The target was 6-carboxy-5,6,7,8-tetrahydropterin synthase from Acidobacteriota.

Target sequence: MIYLTRRAEFSASHYYHSPALSPEENKRLYGKCNNPHGHGHNYVLEVTVRGEVDGRSGMVVDLKQLKEVLHCEVLEVLDHRFLNEEVPVFRHLIPTTENLAVEIWRMLAPKLAFCELHRIRLYETPDLYVDYFGPEDGPAVAKDIAGPSLSRRAGTCSG

Starting minibinder: MSERRRRYLRELKEELTYLYYLASDPAYFEEKRAKKAGDKELAKRAKAMDMKMYNAYRKAMAGEDNEEAVRELIEVLEEAAQ

Predicted complex (target, then binder):
């Protein structure tokens, strides 16, 4: 069993606010992160997949396909964004490192049917990261079988 | 659940994620414009529509076998497009 990690970086800004808390509670809980003008991080994302080495290719995963999925499904959505306004889920979900890691998993998992997604590691700063291993019961990840293709928009995220 | 059904639901949810991302922007920015213009009723309706879409989206994405939640999301997204 081989574990392969691909690393990517993106820059995003955010702030933390809970509508369930008073203004005083928000300031006390989140401190400087509660500033509604936001602040930025250079996030480092590590996506770990696992599998057996394929005898024909010598690879665990198609690295070009993994790179393309990561770019199109995560980086194009998050990079250079103000998360609280520009990413729909974060208009309602507090864009903490934890929540961002969970959402990145949700963005990737449907598109990684060709391999087994194992872990998302997300660094907010060089000394602070979150690991997420998927839902508690874990999705039943099975190999894709040929099925009907739904209508899809033409092109890639890069066009 | 069969492999074919699992794949179908996965692909449908990917399409619905894209549609939610498209539908959320009009509602969200309508609320902001309405607040700036002092139109409290429009701001309230726009906020409620975006929250309704968000809640339906979260339910639909919460598990693998949730066709009722997926149908609800479709209906909410169609309502938002009116």
């Amino acid at each position: 069993m081989i574990y392969l990690t691909r690393r990517a970086e993106f820059s995003a800004s955010h702030y933390y606010h809970s509508p369930a808390l008073s203004p005083e509670e928000n300031k006390r809980l989140y401190g400087k992160c509660n500033n509604p003008h936001g602040h930025g991080h250079n996030y480092v994302l590590e996506v770990t997949v696992r599998g057996e080495v394929d005898g024909r290719s010598g690879m665990v995963v198609d690295l070009k396909q993994l790179k393309e999925v990561l770019h199109c499904e995560v980086l194009e959505v998050l990079d250079h964004r103000f998360l609280n306004e520009e990413v729909p889920v974060f208009r309602h979900l507090i864009p903490t490192t934890e929540n961002l890691a969970v959402e990145i998993w949700r963005m990737l998992a449907p598109k990684l049917a060709f391999c087994e997604l194992h872990r998302i590691r997300l660094y907010e700063t060089p000394d602070l990261y979150v690991d997420y291993f998927g839902p508690e019961d874990g999705p039943a990840v099975a190999k894709d079988i040929a099925g009907p293709s739904l209508s899809r928009r033409a092109g890639t995220c890069s066009g | 659940m069969s492999e074919r059904r699992r794949r179908y639901l996965r692909e449908l949810k990917e399409e619905l994620t894209y549609l939610y991302y498209l539908a959320s922007d009009p509602a969200y920015f309508e609320e902001k414009r309405a607040k700036k213009a002092g139109d409290k009723e429009l701001a309230k309706r726009a906020k409620a529509m975006d929250m309704k879409m968000y809640n339906a989206y979260r339910k639909a994405m919460a598990g693998e076998d949730n066709e009722e939640a997926v149908r609800e999301l479709i209906e909410v997204l169609e309502e938002a497009a009116q």

All structures and binding outcomes described here were computed, not measured.

The first variant was D25V/D50F. Binder D25 had formed a salt bridge with target R91, and binder D50 a hydrogen bond with target H92. Carrying this pair, the predicted complex appeared far less stable than the starting one, and the binder could not be reliably placed. Hydrophobic side chains cannot make either bond, a likely cause, though the two losses could not be separated.

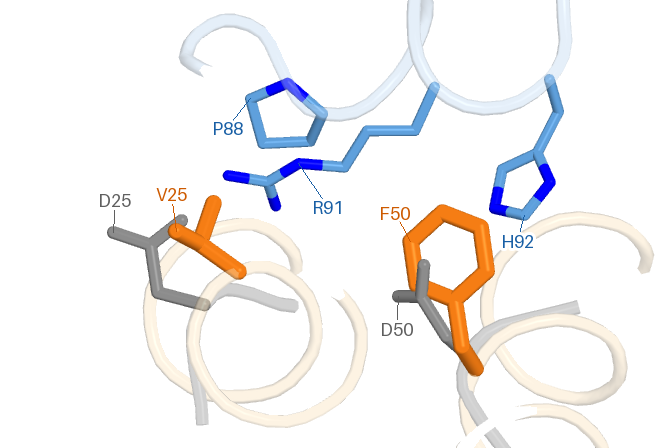
D25V/D50F laid onto the earlier pose, with old side chains gray, new ones orange, and target P88, R91 and H92 blue. Here and below, any dashes link polar atoms that lie close in one sampled model; the discussion ignores those that don't recur across predictions.

E14G/A23L altered helix 1, where E14 had rested against target P110 and K111, pairing with the lysine's charge, and A23 had no lasting contact. The model indicated a stronger interface, and this became the working design. G14 only grazed the target and L23 found no partner, but the binder shifted. Its Y20 reached target V89, and its Y21 met target M107 and hydrogen-bonded to target E103, while its R58 lost a salt bridge to E103. The new seating may explain the gain.

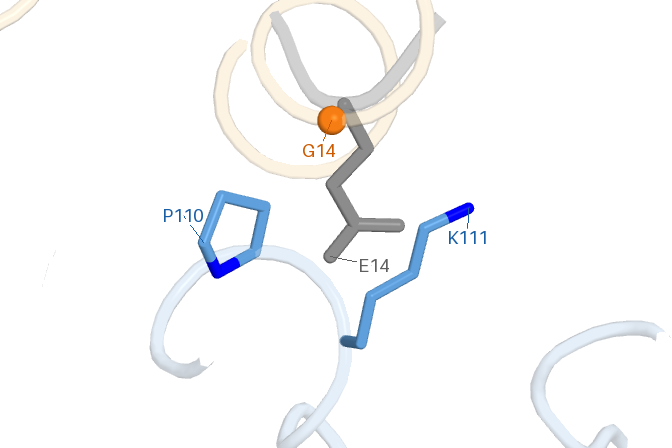
E14G beside target P110 and K111.

Y20W/M61D replaced a tyrosine lying on target P88 and V89 and a methionine lying on target R106. Following these substitutions, predicted binding was impaired, and they were dropped. W20 kept both partners and D61 formed a salt bridge with R106. However, the binder moved: its R10 reached target I145, but its Y21 left target V77, V87 and M107. That lost packing probably outweighed the new contacts.

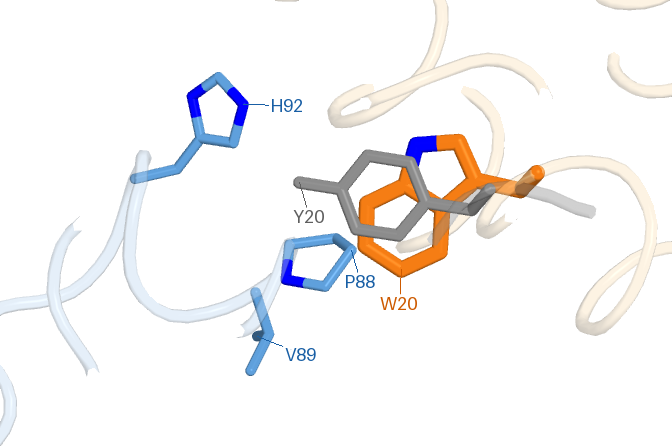
Y20W with target P88, V89 and H92.

In Y18V/Y54R, binder Y18 had no regular partner, whereas Y54, on helix 2, had nestled against target V89, H92 and L93. Our model suggested that the pair greatly hindered recognition, and it was set aside. No dependable arrangement emerged. Arginine's charge plausibly suited this largely nonpolar patch poorly, although Y18V may have contributed.

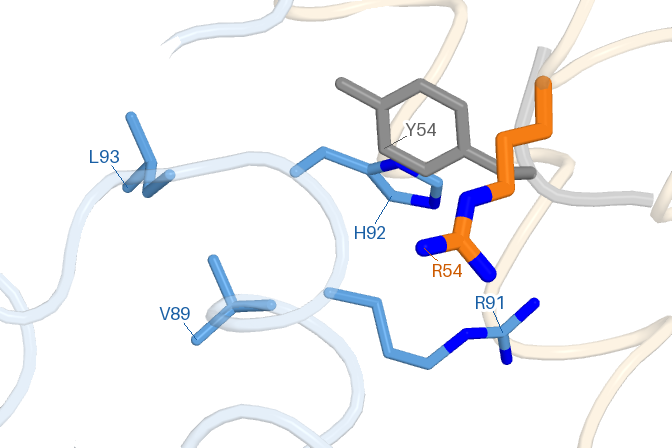
Y54R with target V89, R91, H92 and L93.

Y18E/D50S changed the same unengaged Y18 and the aspartate that hydrogen-bonded to target H92. Here predicted binding fell sharply, and the working design stood. The binder had no clear placement. Serine may have been too short to reach H92, but its effect was not isolated.

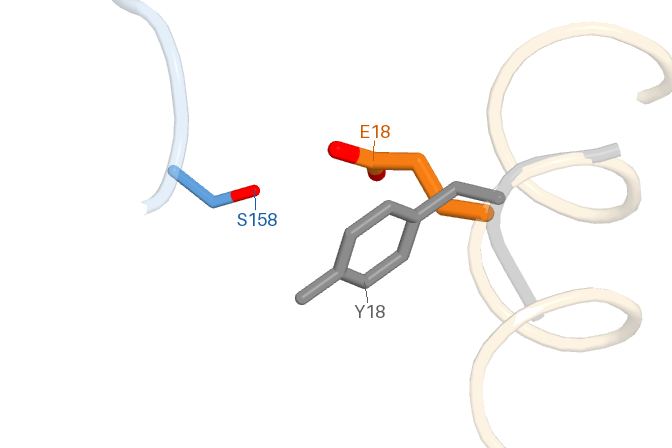
Y18E laid onto the earlier pose, with target S158.

R58D reversed a charge on helix 2, where the arginine had touched target L93 while sitting near the likewise positive target R106. With this substitution, the modelled complex appeared more stable, and it became the working design. D58 formed a salt bridge with R106, although binder Y54 lost touch with L93. Turning repulsion into attraction was the likely benefit.

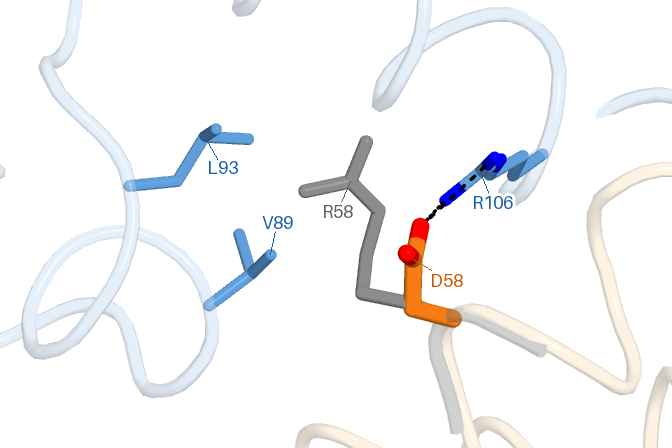
R58D with target V89, L93 and R106.

E64T lay in a binder loop, where the glutamate had just brushed target V141. The model left the interface about as strong as before, so E64 stayed. T64 leaned on target D137 and made a backbone hydrogen bond with it, while binder Y28 parted from target E85. Gain and loss may have cancelled.

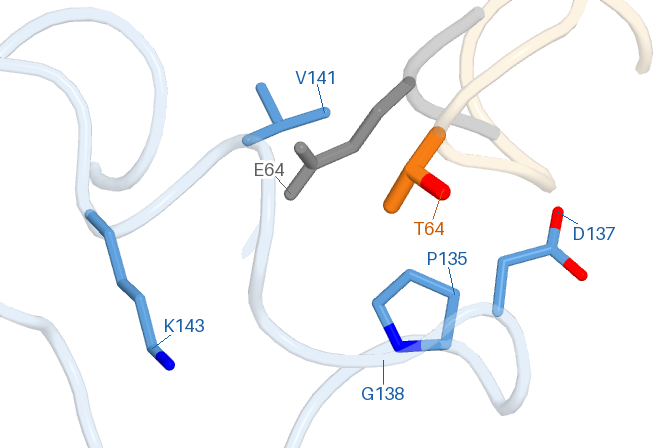
E64T with target residues including D137 and V141.

Y20W/D58E enlarged two binder residues: Y20, then resting on target P88, and D58, paired with target R106. After this change, the complex showed poorer predicted binding, and neither substitution was kept. W20 covered target P88 and V89, and E58 retained the bridge but approached the negative target E103. The binder shifted, its E15 pairing with target K111 as its Y21 lost target E103 and M107 and its Y54 lost V89. Both W20 variants had now disturbed Y21, suggesting that the larger ring unseated its neighbour, though neither tested it alone.

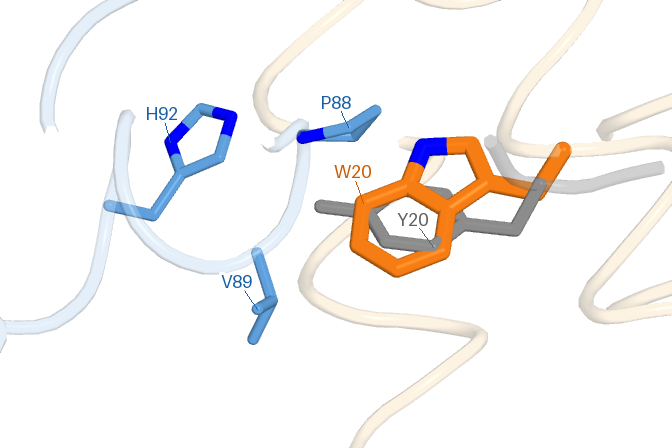
Y20W beside target P88, V89 and H92.

F29Q replaced a helix 1 ring that had only skimmed target R91. Our model suggested essentially no effect on recognition, and F29 remained. Q29 made no persistent contact, so this position seemed peripheral.

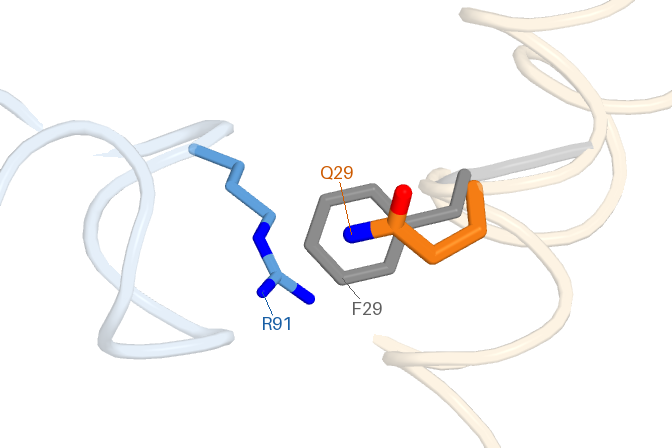
F29Q with target R91.

G14E restored the starting glutamate where glycine had scarcely met target P110 and K111. Here the substitution lowered predicted binding, so glycine stayed. E14 lay against K111 and regained its salt bridge, so the contacts did not explain the decline. The reversal did suggest that E14G had contributed to the earlier gain.

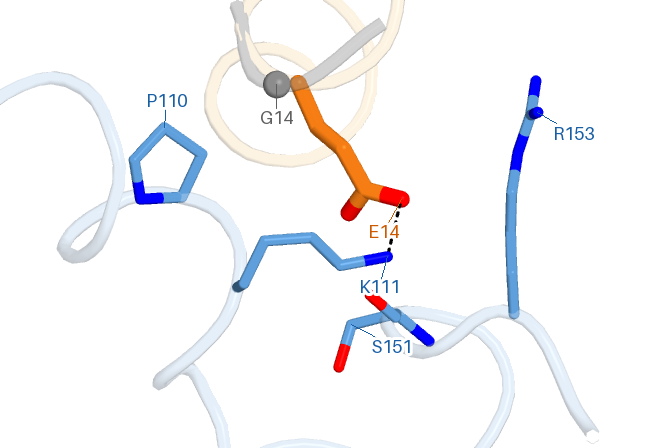
G14E with target P110, K111, S151 and R153.

D25V, now alone, replaced the helix 1 aspartate paired with target R91. Carrying it, the computed complex appeared less stable than the working design, and it was discarded. V25 hardly reached target P88 or R91. As the binder shifted, its S24 exchanged its hydrogen bond to R91 for one involving the backbone, and its Y28 hydrogen-bonded to target E85. These apparently could not replace the salt bridge. The milder loss than with D25V/D50F hinted that D50F had also hurt, though in a different background.

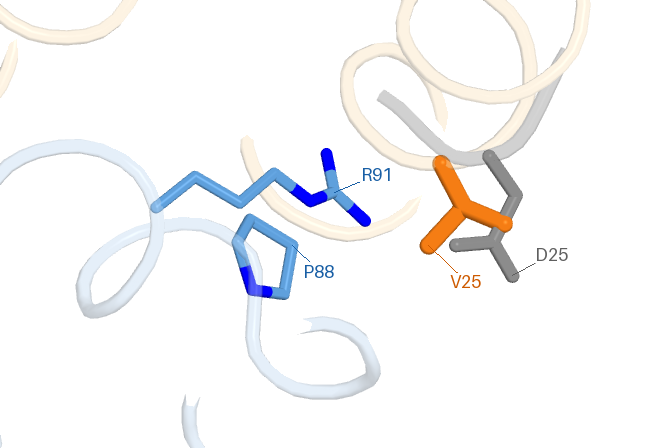
D25V with target P88 and R91.

E15I/G63A changed two marginal contacts, helix 1 E15 with target K111 and loop G63 with target P135. The model put interface strength at about the same level, and the pair was not adopted. The binder moved, I15 had no steady partner, A63 met target G138, and binder Y28 left target E85. Neither position seemed decisive.

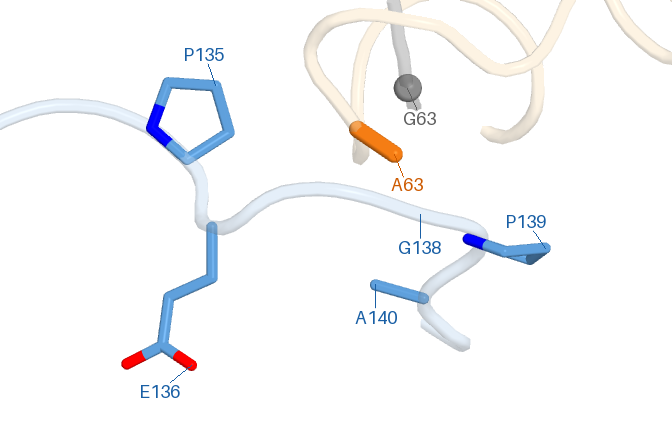
G63A with target residues including P135 and G138.

Y54E put an acid in place of the binder ring lying against target V89 and H92. Following it, predicted binding was severely impaired, and Y54 was retained. No trustworthy binding geometry remained. Together with the Y54R variant, this single substitution suggested that the patch needed a ring's broad nonpolar face and tolerated neither charge.

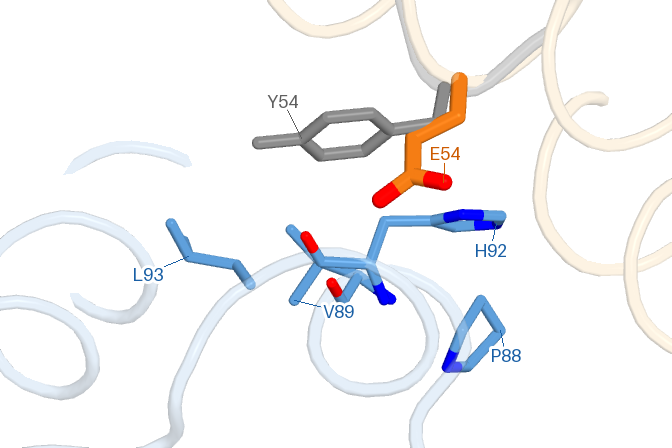
Y54E laid onto the earlier pose, with target P88, V89, H92 and L93.

Y20M/Y28Q exchanged two helix 1 rings, Y20 on target P88 and Y28 on target E85 and R91. Our model suggested much poorer recognition, and both tyrosines stayed. The binder's position became uncertain. Flexible chains may have substituted poorly for flat, rigid rings, but which loss mattered more was unresolved.

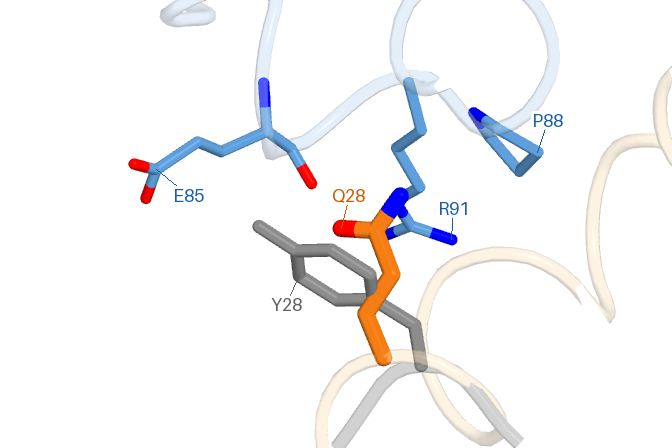
Y28Q laid onto the earlier pose, with target E85, P88 and R91.

In K32R/M51T, binder K32 had formed a salt bridge with target E85, and binder M51 had leaned on target H92. Here predicted binding held roughly steady, and the working design was kept. R32 and T51 made only glancing contact with those partners, implying that the original interactions added little.

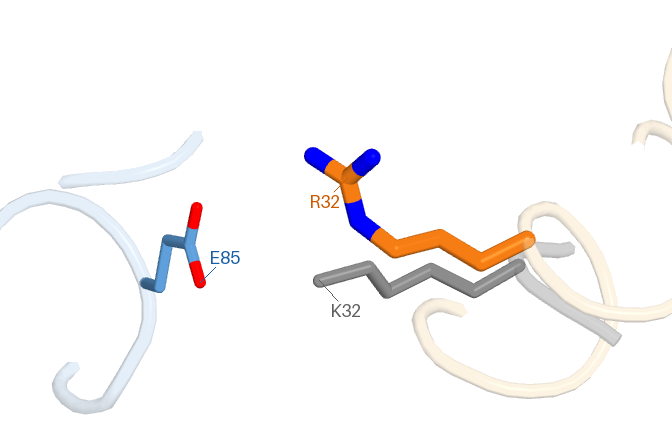
K32R with target E85.

G14I/S24E enlarged two small helix 1 residues. G14 had grazed target P110 and K111, while S24 had sat against target P88 and hydrogen-bonded to target R91. With both substitutions, the predicted complex appeared far less stable, and neither was carried forward. The binder found no convincing placement. Either side chain might have crowded the target, even though glutamate's charge complemented R91.

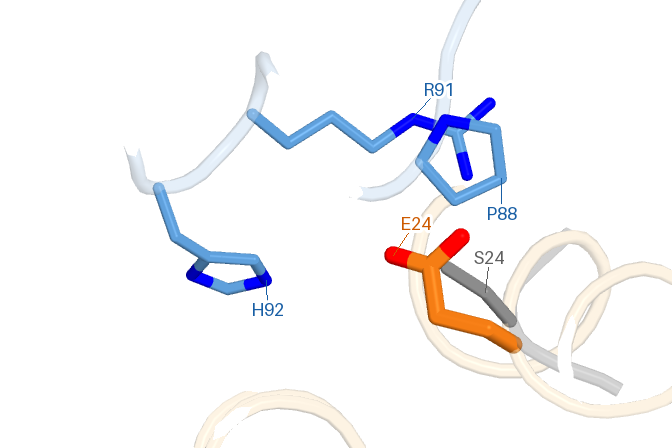
S24E laid onto the earlier pose, with target P88, R91 and H92.

T17L/Y54F changed a helix 1 threonine that had hardly reached target R106 and the tyrosine on target V89 and H92. The model indicated a strengthened interface, and this became the working design. L17 settled against target R106 and M107, and F54 added target L93 to the tyrosine's partners. Binder R10 met target A109 and binder E15 formed a salt bridge with target K111, while binder Y28 left target E85. Broader nonpolar packing probably helped, though neither substitution could be credited alone.

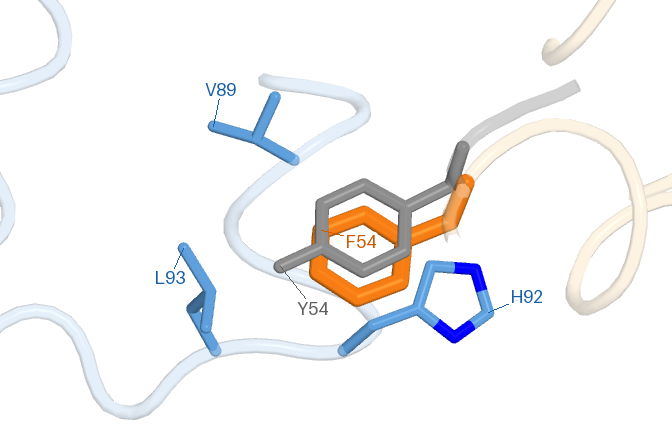
Y54F with target V89, H92 and L93.

D50F/Y57M altered helix 2. D50 had touched and hydrogen-bonded to target H92, while Y57 had lain on target V89 and E103, hydrogen-bonding to the latter. Following these substitutions, predicted binding was greatly impaired, and they were dropped. No reliable complex emerged. Neither new side chain could supply the old hydrogen bond, a plausible cause.

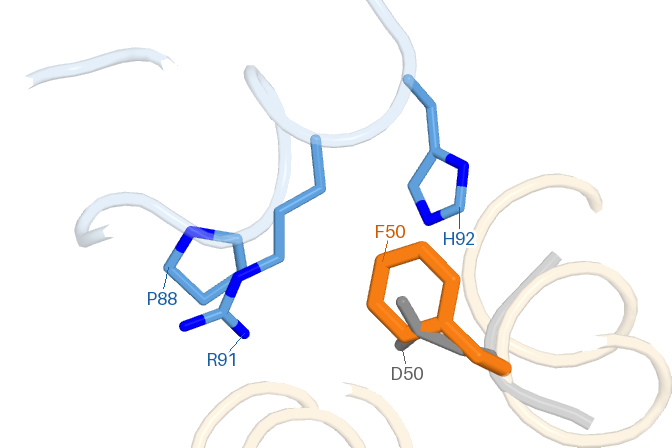
D50F laid onto the earlier pose, with target P88, R91 and H92.

The best design overall carried E14G/T17L/A23L/Y54F/R58D. It had a confidently modelled interface and was predicted to bind far better than the start.

Final sequence: MSERRRRYLRELKGELLYLYYLLSDPAYFEEKRAKKAGDKELAKRAKAMDMKMFNAYDKAMAGEDNEEAVRELIEVLEEAAQ

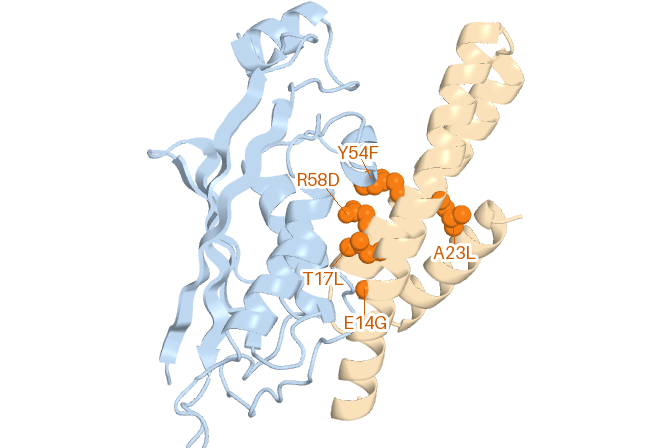
The whole final complex, with the target pale blue, the binder pale orange, and side chains that differ from the start as orange spheres.

Against this target, the predictions favored aromatic binder residues, Y20, Y21, F54 and Y57, gathered around target P88 and V89, with L17 extending the packing to target M107. Polar contacts framed this core: binder S24 and D25 engaged target R91, on which binder Y28 also rested; binder D50 hydrogen-bonded to target H92; and binder Y21 and Y57 did so to target E103. Single substitutions gave the clearest support for glycine at binder position 14, aspartate at 25, a ring at 54, and aspartate at 58 opposite target R106.

The predictions disfavored charge at binder position 54, valine at 25 and glutamate at 14. Less certainly, because they came in pairs, they also disfavored tryptophan at 20, glutamate at 24, replacing D50, and losing the rings at 20, 28 or 57. Binder positions 15, 29, 32, 51, 63 and 64 tolerated the substitutions tried. An added salt bridge did not guarantee better predicted binding; the clearest gain from one came when it replaced a repulsion and left the aromatic core largely in place.